# Design review: a nanobody against an Nlp family transcriptional regulator

Target, an Nlp family transcriptional regulator from Magnetovibrionaceae: MAKQKDTHWWDVKAALGKKGISLSEVALRHGVSTAAIAKIKRVPNARLQSAIAEVLGAAPQDIWPSRYYVSSGRPVRPSTWLRKNNRTMRRAHVKKSEAA

Starting nanobody: EVQLVESGGGLVQTGGSLRLSCTASGSTSLNYNSGWYRQVPGTQYELVAGIGFFGNTEYEDSVKGRFTISRDNAKNTLYLQMNSLKPEDTGMYYCAGRFSRRRLLSWGQGTQVTVSS

A model of the two together, with the target as the first chain:
């Protein structure tokens, strides 16, 4: 069954902005770099996706439907998701030898 | 248990209009992702129109410009305005979506839309 589209990253950022909260602030609260949370644009991360969704008052499944199984609501593994979307984790932005 | 009741289907001539409604029973809100699906007999359900948590809408290419999805959270109701109907739009239309953090996709009984030439 076809799922609805994921929320565009700019719309996610705009929604956070309307709440007065930046991606940098979410990153700080969760002990990760701003670069790490920005990678969610291209690479699934269920923990950080849940963190953003909580700020927005949403379920992460409603923001990124493609990143969760419909029946269980469980996250799709990043490697599986990237393969389905013609991507790999090492090609998302930086090669492993250049890890951020 | 959440129940969905679709209504507004019927027989209409080519070029006509129909407005579908879907009401969720109980205290469940339609604030989450929801949409209208249709089924060609013996095949998968296809998403005709969707409306997301943020109010963003999306449409199947064949219905863009003709169909409009909307939601009234106070009435716990989802709508599909169907204009310029074509015989190809004939089918059973279902309201579906997530109605809570734990309530996954759920379906109503459907409403039949039949477009005569």
């Amino acid at each position: 069954m076809a799922k609805q589209k994921d929320t565009h990253w700019w719309d996610v950022k705009a929604a956070l902005g309307k709440k007065g909260i930046s991606l940098s602030e979410v990153a700080l609260r969760h002990g990760v770099s701003t670069a790490a949370i920005a990678k969610i644009k291209r690479v699934p991360n269920a923990r950080l996706q849940s963190a953003i969704a909580e700020v927005l008052g949403a379920a992460p499944q409603d923001i990124w439907p493609s990143r969760y199984y419909v029946s269980s609501g469980r996250p799709v593994r990043p490697s599986t998701w990237l393969r389905k979307n013609n991507r790999t984790m090492r090609r998302a932005h930086v090669k492993k030898s250049e890890a951020a | 248990e959440v129940q969905l009741v679709e209504s507004g289907g019927g027989l209409v001539q080519t070029g006509g209009s129909l407005r579908l409604s879907c009401t969720a029973s109980g205290s469940t809100s339609l604030n989450y992702n929801s949409g209208w699906y249709r089924q060609v007999p013996g095949t998968q359900y296809e998403l005709v129109a969707g409306i997301g948590f943020f109010g963003n809408t999306e449409y199947e290419d064949s219905v863009k410009g003709r169909f409009t999805i909307s939601r009234d959270n106070a009435k716990n109701t989802l709508y599909l305005q169907m204009n310029s109907l074509k015989p190809e739009d004939t089918g059973m239309y279902y309201c579906a979506g997530r109605f809570s953090r734990r309530r996954l996709l759920s379906w109503g009984q459907g409403t039949q839309v039949t477009v005569s030439s």

The site comprised the target's N-terminal loop, helical residues around Ala15 and Asp62, and loops around Ala58 and Ser72. The binder's Asn33 and Arg98 met target Asp62, while its framework lay along target Met1 to Lys5. Numbering is sequential along each chain and follows no antibody scheme.

All structures were computed, so every effect on binding is a prediction rather than a measurement. Each round began from the template, the best design up to that point.

## CDR1 and the rim of the site

Round 1 made Thr28→Val and Leu30→Thr in CDR1, where neither residue had a lasting contact with the target. The pair was computed to be favorable and became the template. The new residues also stayed clear, although binder Arg101 now packed against target Gly57 and Ala58. The benefit may have been indirect, through loop shape.

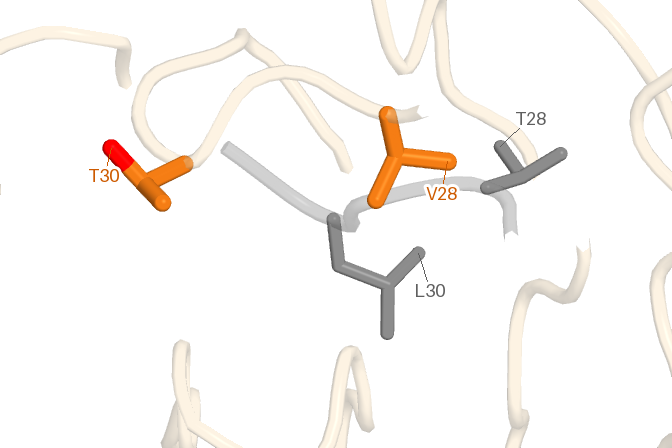
Thr28→Val and Leu30→Thr, with old side chains gray and new ones orange; target residues, blue in close-ups, were too distant to draw here. Throughout, dashed lines are the polar contacts of just the one model drawn; the discussion ignores those that don't recur across predictions.

Round 2 combined Ser34→Met with Phe54→Leu in CDR2. In the template, the serine grazed target Gln4 and the phenylalanine rested on Thr7 and Ala15. The result was computed to be favorable, and both changes were kept. Met34 made a backbone hydrogen bond to target Gln4, while Leu54 only brushed Thr7, Asp11 and Ala15. Binder Ile51 lost its hydrogen bond to Gln4, and Phe53 traded target Gly57 for Asp62 and Ile63. A smaller neighbor may have let that ring settle, but neither change was tested alone.

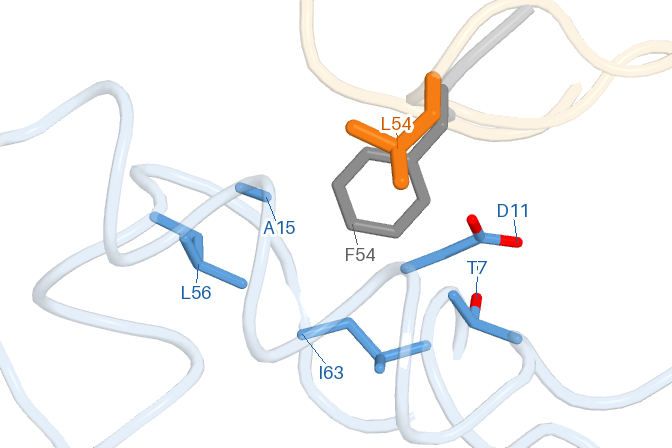
Phe54→Leu beside target Thr7, Asp11, Ala15, Leu56 and Ile63.

## Around target Asp62 and Gln4

Round 3 tried Asn33→Gly and Gly35→Tyr. Asn33 lay against target Asp62, hydrogen bonding through its own backbone and to the aspartate's, while Gly35 grazed Gln4. The pair was computed to be strongly unfavorable and was dropped. No reliable bound arrangement emerged. Losing the amide or crowding Gln4 with a ring could each have been responsible.

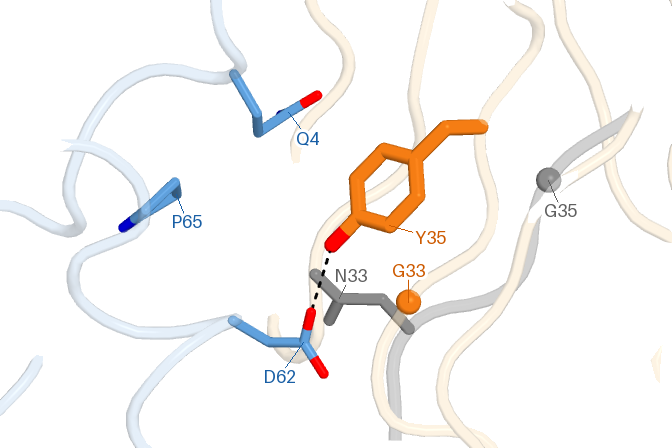
Asn33→Gly and Gly35→Tyr with target Gln4, Asp62 and Pro65.

Round 4 paired Asn33→Arg, at the same Asp62 contact, with Arg103→Ile in CDR3, where the arginine touched target Gln61. This was computed to be strongly unfavorable, and the template stood. The binder could not be placed with confidence. Although arginine complements aspartate in charge, it was probably a poor substitute for a short amide bonded to the backbone.

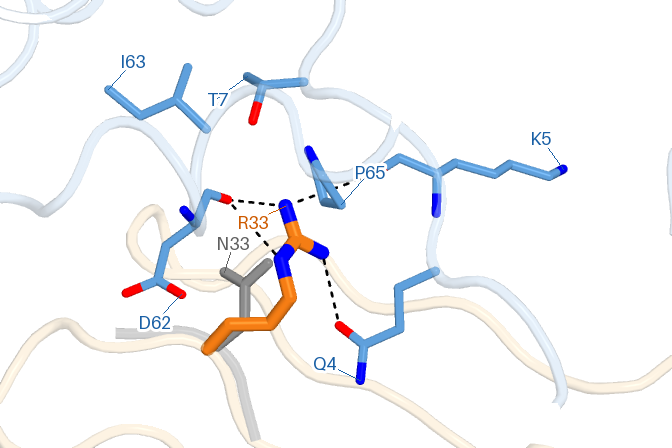
Asn33→Arg among target Gln4, Lys5, Thr7, Asp62, Ile63 and Pro65.

Round 5 made Phe53→Pro and Arg98→Gly. The ring sat against target Thr7, Ala58, Asp62 and Ile63; the arginine lay along Gln61 and Asp62 and formed a salt bridge with the latter. Computed to be strongly unfavorable, the pair was discarded. The complex was too uncertain to interpret, plausibly because broad packing and a charge pair were removed together.

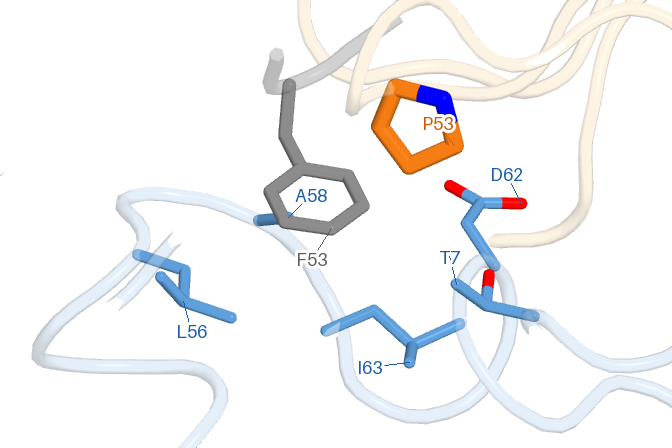
Phe53→Pro with target Thr7, Leu56, Ala58, Asp62 and Ile63.

Round 6 tested Asn33→Tyr alone, replacing the amide bonded to target Asp62. The change was computed to be strongly unfavorable and was not kept. Tyrosine packed against target Gln4 and Asp62 but made none of asparagine's hydrogen bonds. Binder Leu47 gained contact with target Lys3, while Met34 and Glu58 lost their hydrogen bonds to target Gln4 and Lys5. Bulk apparently could not replace a close polar fit.

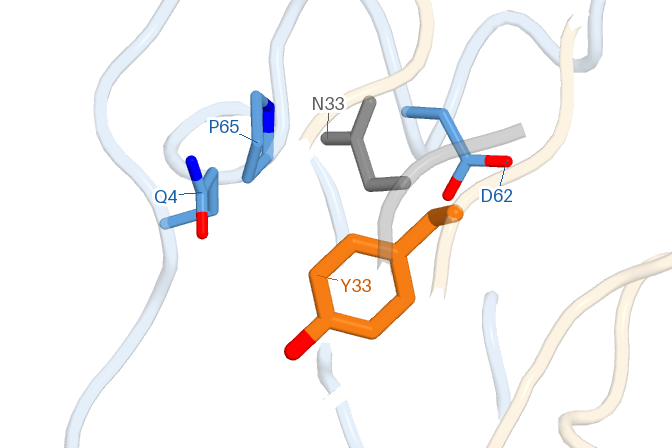
Asn33→Tyr beside target Gln4, Asp62 and Pro65.

Round 7 combined Asn33→Tyr at the Asp62 contact with Leu105→Ile, where the leucine skimmed target Vall70's position in the far loop. The combination was computed to be strongly unfavorable and was set aside. It gave no dependable placement, so the conservative CDR3 change evidently did not rescue the tyrosine.

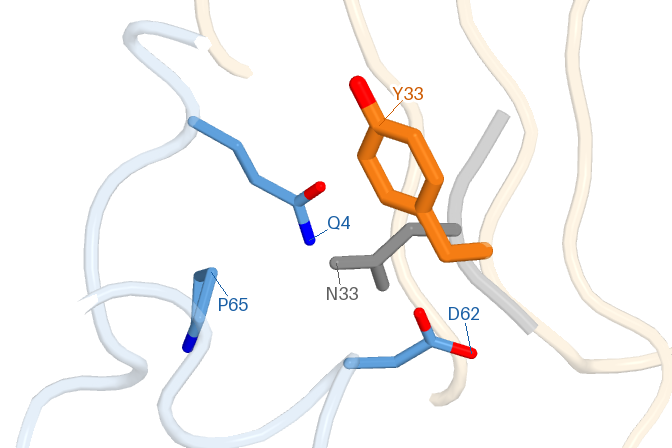
Asn33→Tyr in round 7, with target Gln4, Asp62 and Pro65.

Round 8 made Phe53→Val and Arg98→Thr, shortening the ring that spanned target Thr7, Ala58, Asp62 and Ile63 and the arginine paired with Asp62. This was computed to be strongly unfavorable, leaving the template unchanged. Valine kept Ala58 and Asp62 but missed Thr7 and Ile63, and threonine scarcely reached Asp62. Binder Leu54 picked up target Val12, but Asn33 lost its backbone hydrogen bond. Lost reach and lost charge were both likely causes.

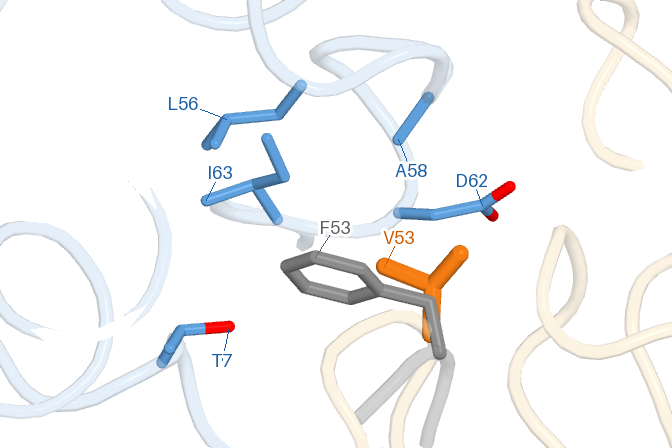
Phe53→Val with target Thr7, Leu56, Ala58, Asp62 and Ile63.

## The CDR2 and CDR3 flanks

Round 9 introduced Gly52→Asn, at a CDR2 position in faint contact with target Gln4. It was computed to be favorable and entered the template. Asparagine lightly touched both Gln4 and Thr7. The gain belonged to this change alone, though such slight contacts did not explain it.

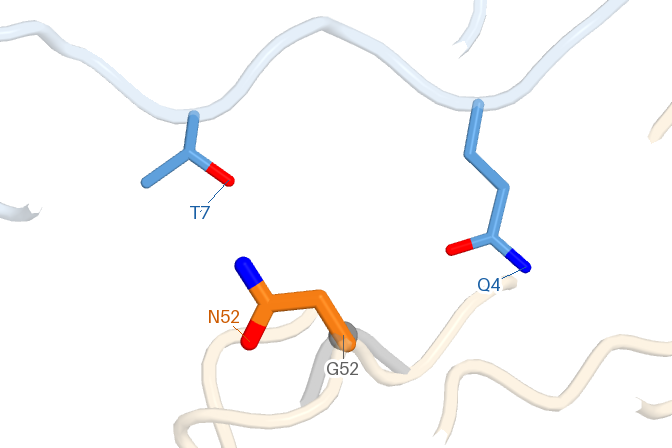
Gly52→Asn near target Gln4 and Thr7.

Round 10 tried Leu54→Asn and Leu104→Phe, where the leucines rested on target Asp11 and Ser72, respectively. The pair was computed to be strongly unfavorable and was dropped. Asn54 merely grazed Thr7 and Asp11, whereas Phe104 still met Ser72. Weaker packing at position 54 was a plausible cause, though the larger ring at 104 may have contributed.

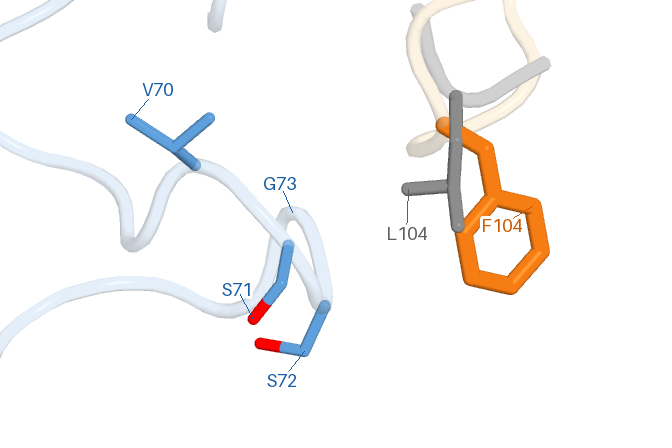
Leu104→Phe against target Val70, Ser71, Ser72 and Gly73.

Round 11 made Ser100→Gly at a CDR3 position with no persistent target contact. The effect was computed to be about neutral, so serine stayed. Glycine made no contact either. Binder Arg98 exchanged its Asp62 salt bridge for a hydrogen bond to the backbone of target Val70, Arg103 reached target Ala59, and Met34 lost its bond to Gln4. Gains may have offset losses, suggesting that the salt bridge itself was replaceable.

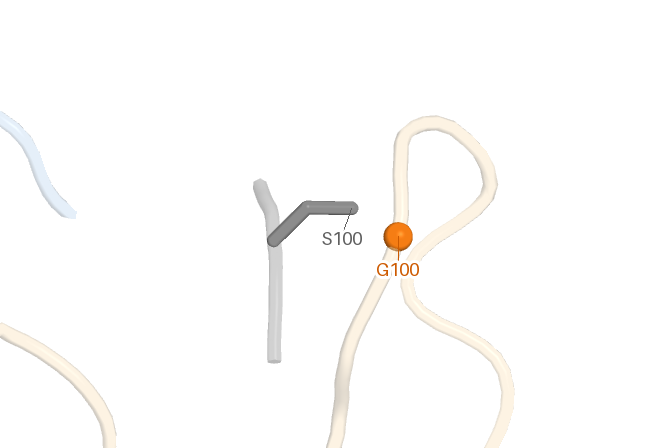
Ser100→Gly, with no target residue near enough to draw.

Round 12 combined Arg98→Tyr with Leu104→Val. The arginine had engaged target Gln61 and Asp62, and the leucine Ser72. The design was computed to be strongly unfavorable and went no further. No trustworthy complex was obtained. As in rounds 5 and 8, losing the long, positive side chain at 98 was a likely but unisolated cause.

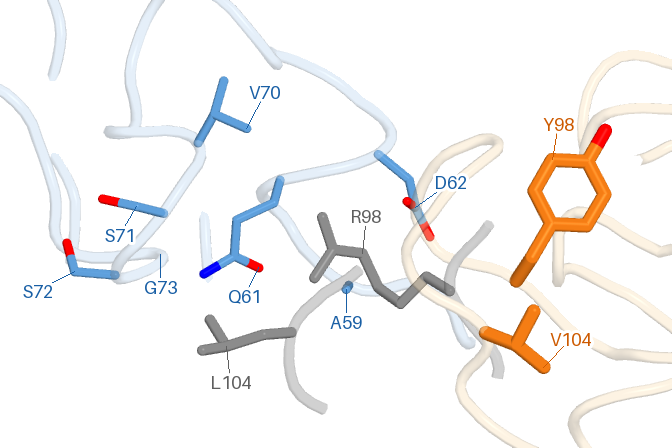
Arg98→Tyr and Leu104→Val with target Ala59, Gln61, Asp62 and Val70 to Gly73.

Round 13 made Leu54→Ser and Arg101→Tyr, replacing a leucine on target Asp11 and an arginine on Gly57 and Ala58. These were computed to be strongly unfavorable and were not adopted. Tyrosine kept the arginine's contacts and added Ala59, but serine lost touch with the target, and binder Tyr37 left target Met1. Together with round 10, this suggested that small polar residues suited position 54 poorly, though the lost charge at 101 could also have mattered.

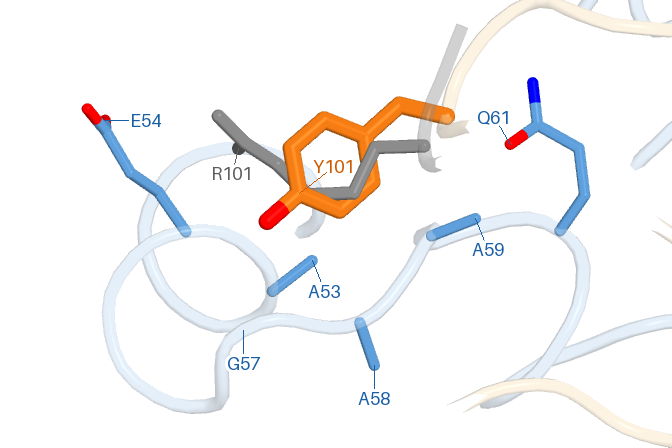
Arg101→Tyr near target Glu54, Gly57, Ala58, Ala59 and Gln61.

## CDR1 beside target Gln4 and Ala58

Round 14 tested Gly35→Asp alone, where glycine just reached target Gln4. It was computed to be strongly unfavorable, and glycine was retained. The binder's placement became uncertain, as with Tyr35 in round 3. The position probably had little room for a side chain, and burying a charge there would have added to the cost.

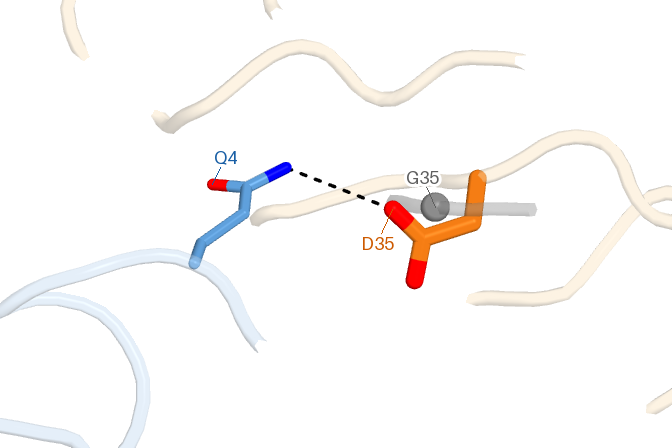
Gly35→Asp beside target Gln4.

Round 15 paired Tyr32→Gly with Arg102→Asp in CDR3. The tyrosine by then lay on target Ala58 and Ala59, while the arginine had no regular partner. The pair was computed to be favorable and became the template. Gly32 only brushed Asp62, Asp102 stayed off the target, and Met34 lost its hydrogen bond to Gln4, so contacts did not account for the gain. Glycine may have relaxed the backbone beside Asn33, or a less positive CDR3 may have suited this lysine- and arginine-rich target.

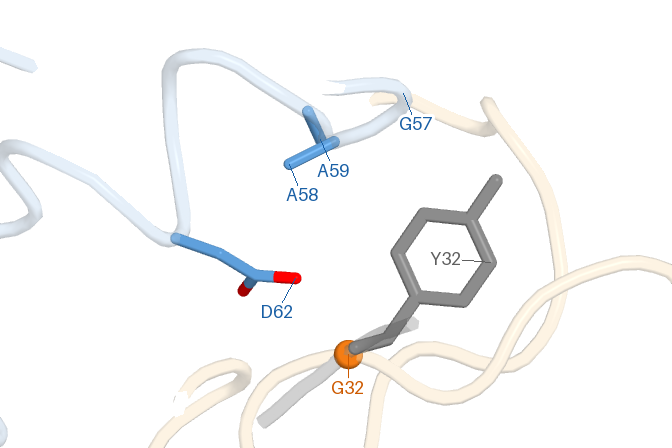
Tyr32→Gly with target Gly57, Ala58, Ala59 and Asp62.

## CDR3 and the target's Ser72 loop

Round 16 made Arg103→Ser and Leu104→Ala. Arg103 hydrogen bonded to the backbone of target Ser72 and touched Gly73, close to the like-charged Arg74; Leu104 leaned on Ser72. The result was computed to be roughly neutral, and the template stood. Both shorter residues lost their contacts, while binder Phe53 gained target Leu56. Relief of charge repulsion may have balanced the losses.

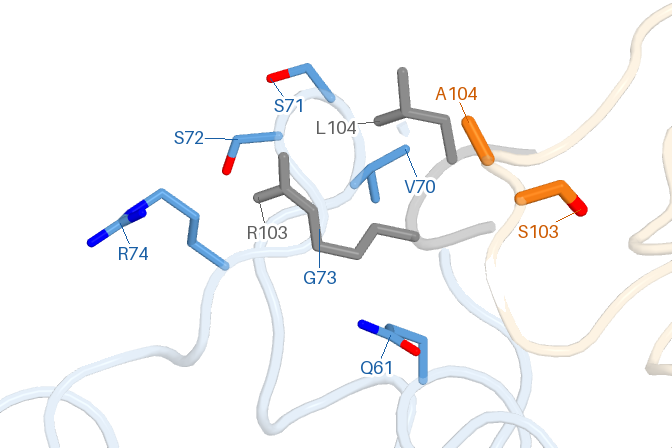
Arg103→Ser and Leu104→Ala with target Gln61 and Val70 to Arg74.

Round 17 combined Asn31→Lys, at a CDR1 position without a stable contact, with Arg103→Gly, removing the side chain on target Ser72 and Gly73. This was computed to make little difference and was not carried forward. Neither new residue engaged the target, and Phe53 again reached target Leu56. Arg103 therefore seemed to offer little net benefit.

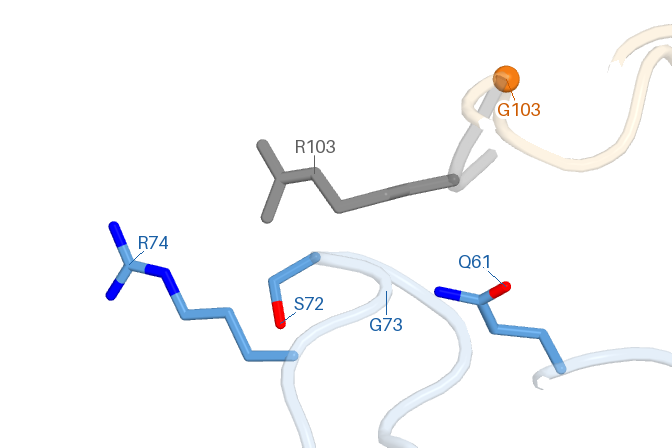
Arg103→Gly near target Gln61, Ser72, Gly73 and Arg74.

## The whole interface

The best design was the template from round 15, computed to be far more favorable than the start. It carried Thr28→Val, Leu30→Thr, Tyr32→Gly, Ser34→Met, Gly52→Asn, Phe54→Leu and Arg102→Asp.

Its sequence: EVQLVESGGGLVQTGGSLRLSCTASGSVSTNGNMGWYRQVPGTQYELVAGINFLGNTEYEDSVKGRFTISRDNAKNTLYLQMNSLKPEDTGMYYCAGRFSRDRLLSWGQGTQVTVSS

Its interface was predicted with confidence. Beyond the contacts around target Asp62, binder Asn56 hydrogen bonded to target Asp11, and Arg101 formed a salt bridge with target Glu54. Framework Tyr37, Tyr45 and Trp107 surrounded target Met1, while Leu47 met target Gln4 and Glu58 held Gln4 and Lys5.

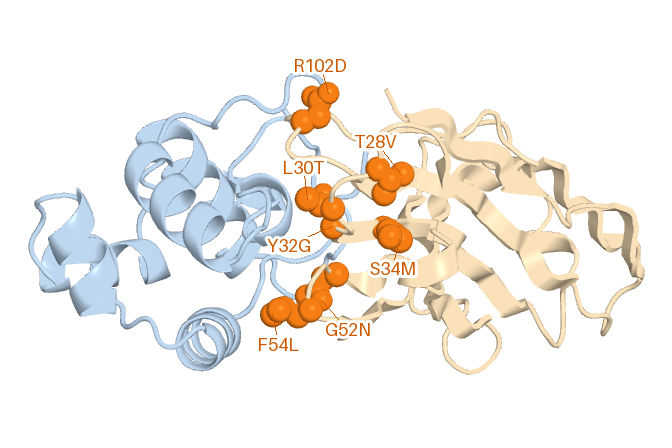
The final complex, with the target pale blue, the binder pale orange and side chains that differ from the start as orange spheres.

The predictions favored a binder centered on target Asp62, with a short hydrogen-bonding amide at position 33, a broad aromatic ring at 53 and a long, positive arginine at 98. They also favored glycine at 35, asparagine over glycine at 52, and a nonpolar residue such as leucine at 54. Single changes supported the preferences at 33, 35 and 52; the others were inferred from pairs, and the framework contacts went untested.

Binder positions 100, 103 and 104 tolerated smaller side chains, and the predicted gains came from changes around the central contacts. The changes to avoid, by these predictions, were replacing Asn33, adding bulk or charge at 35, putting small polar residues at 54, and giving up Phe53 or Arg98.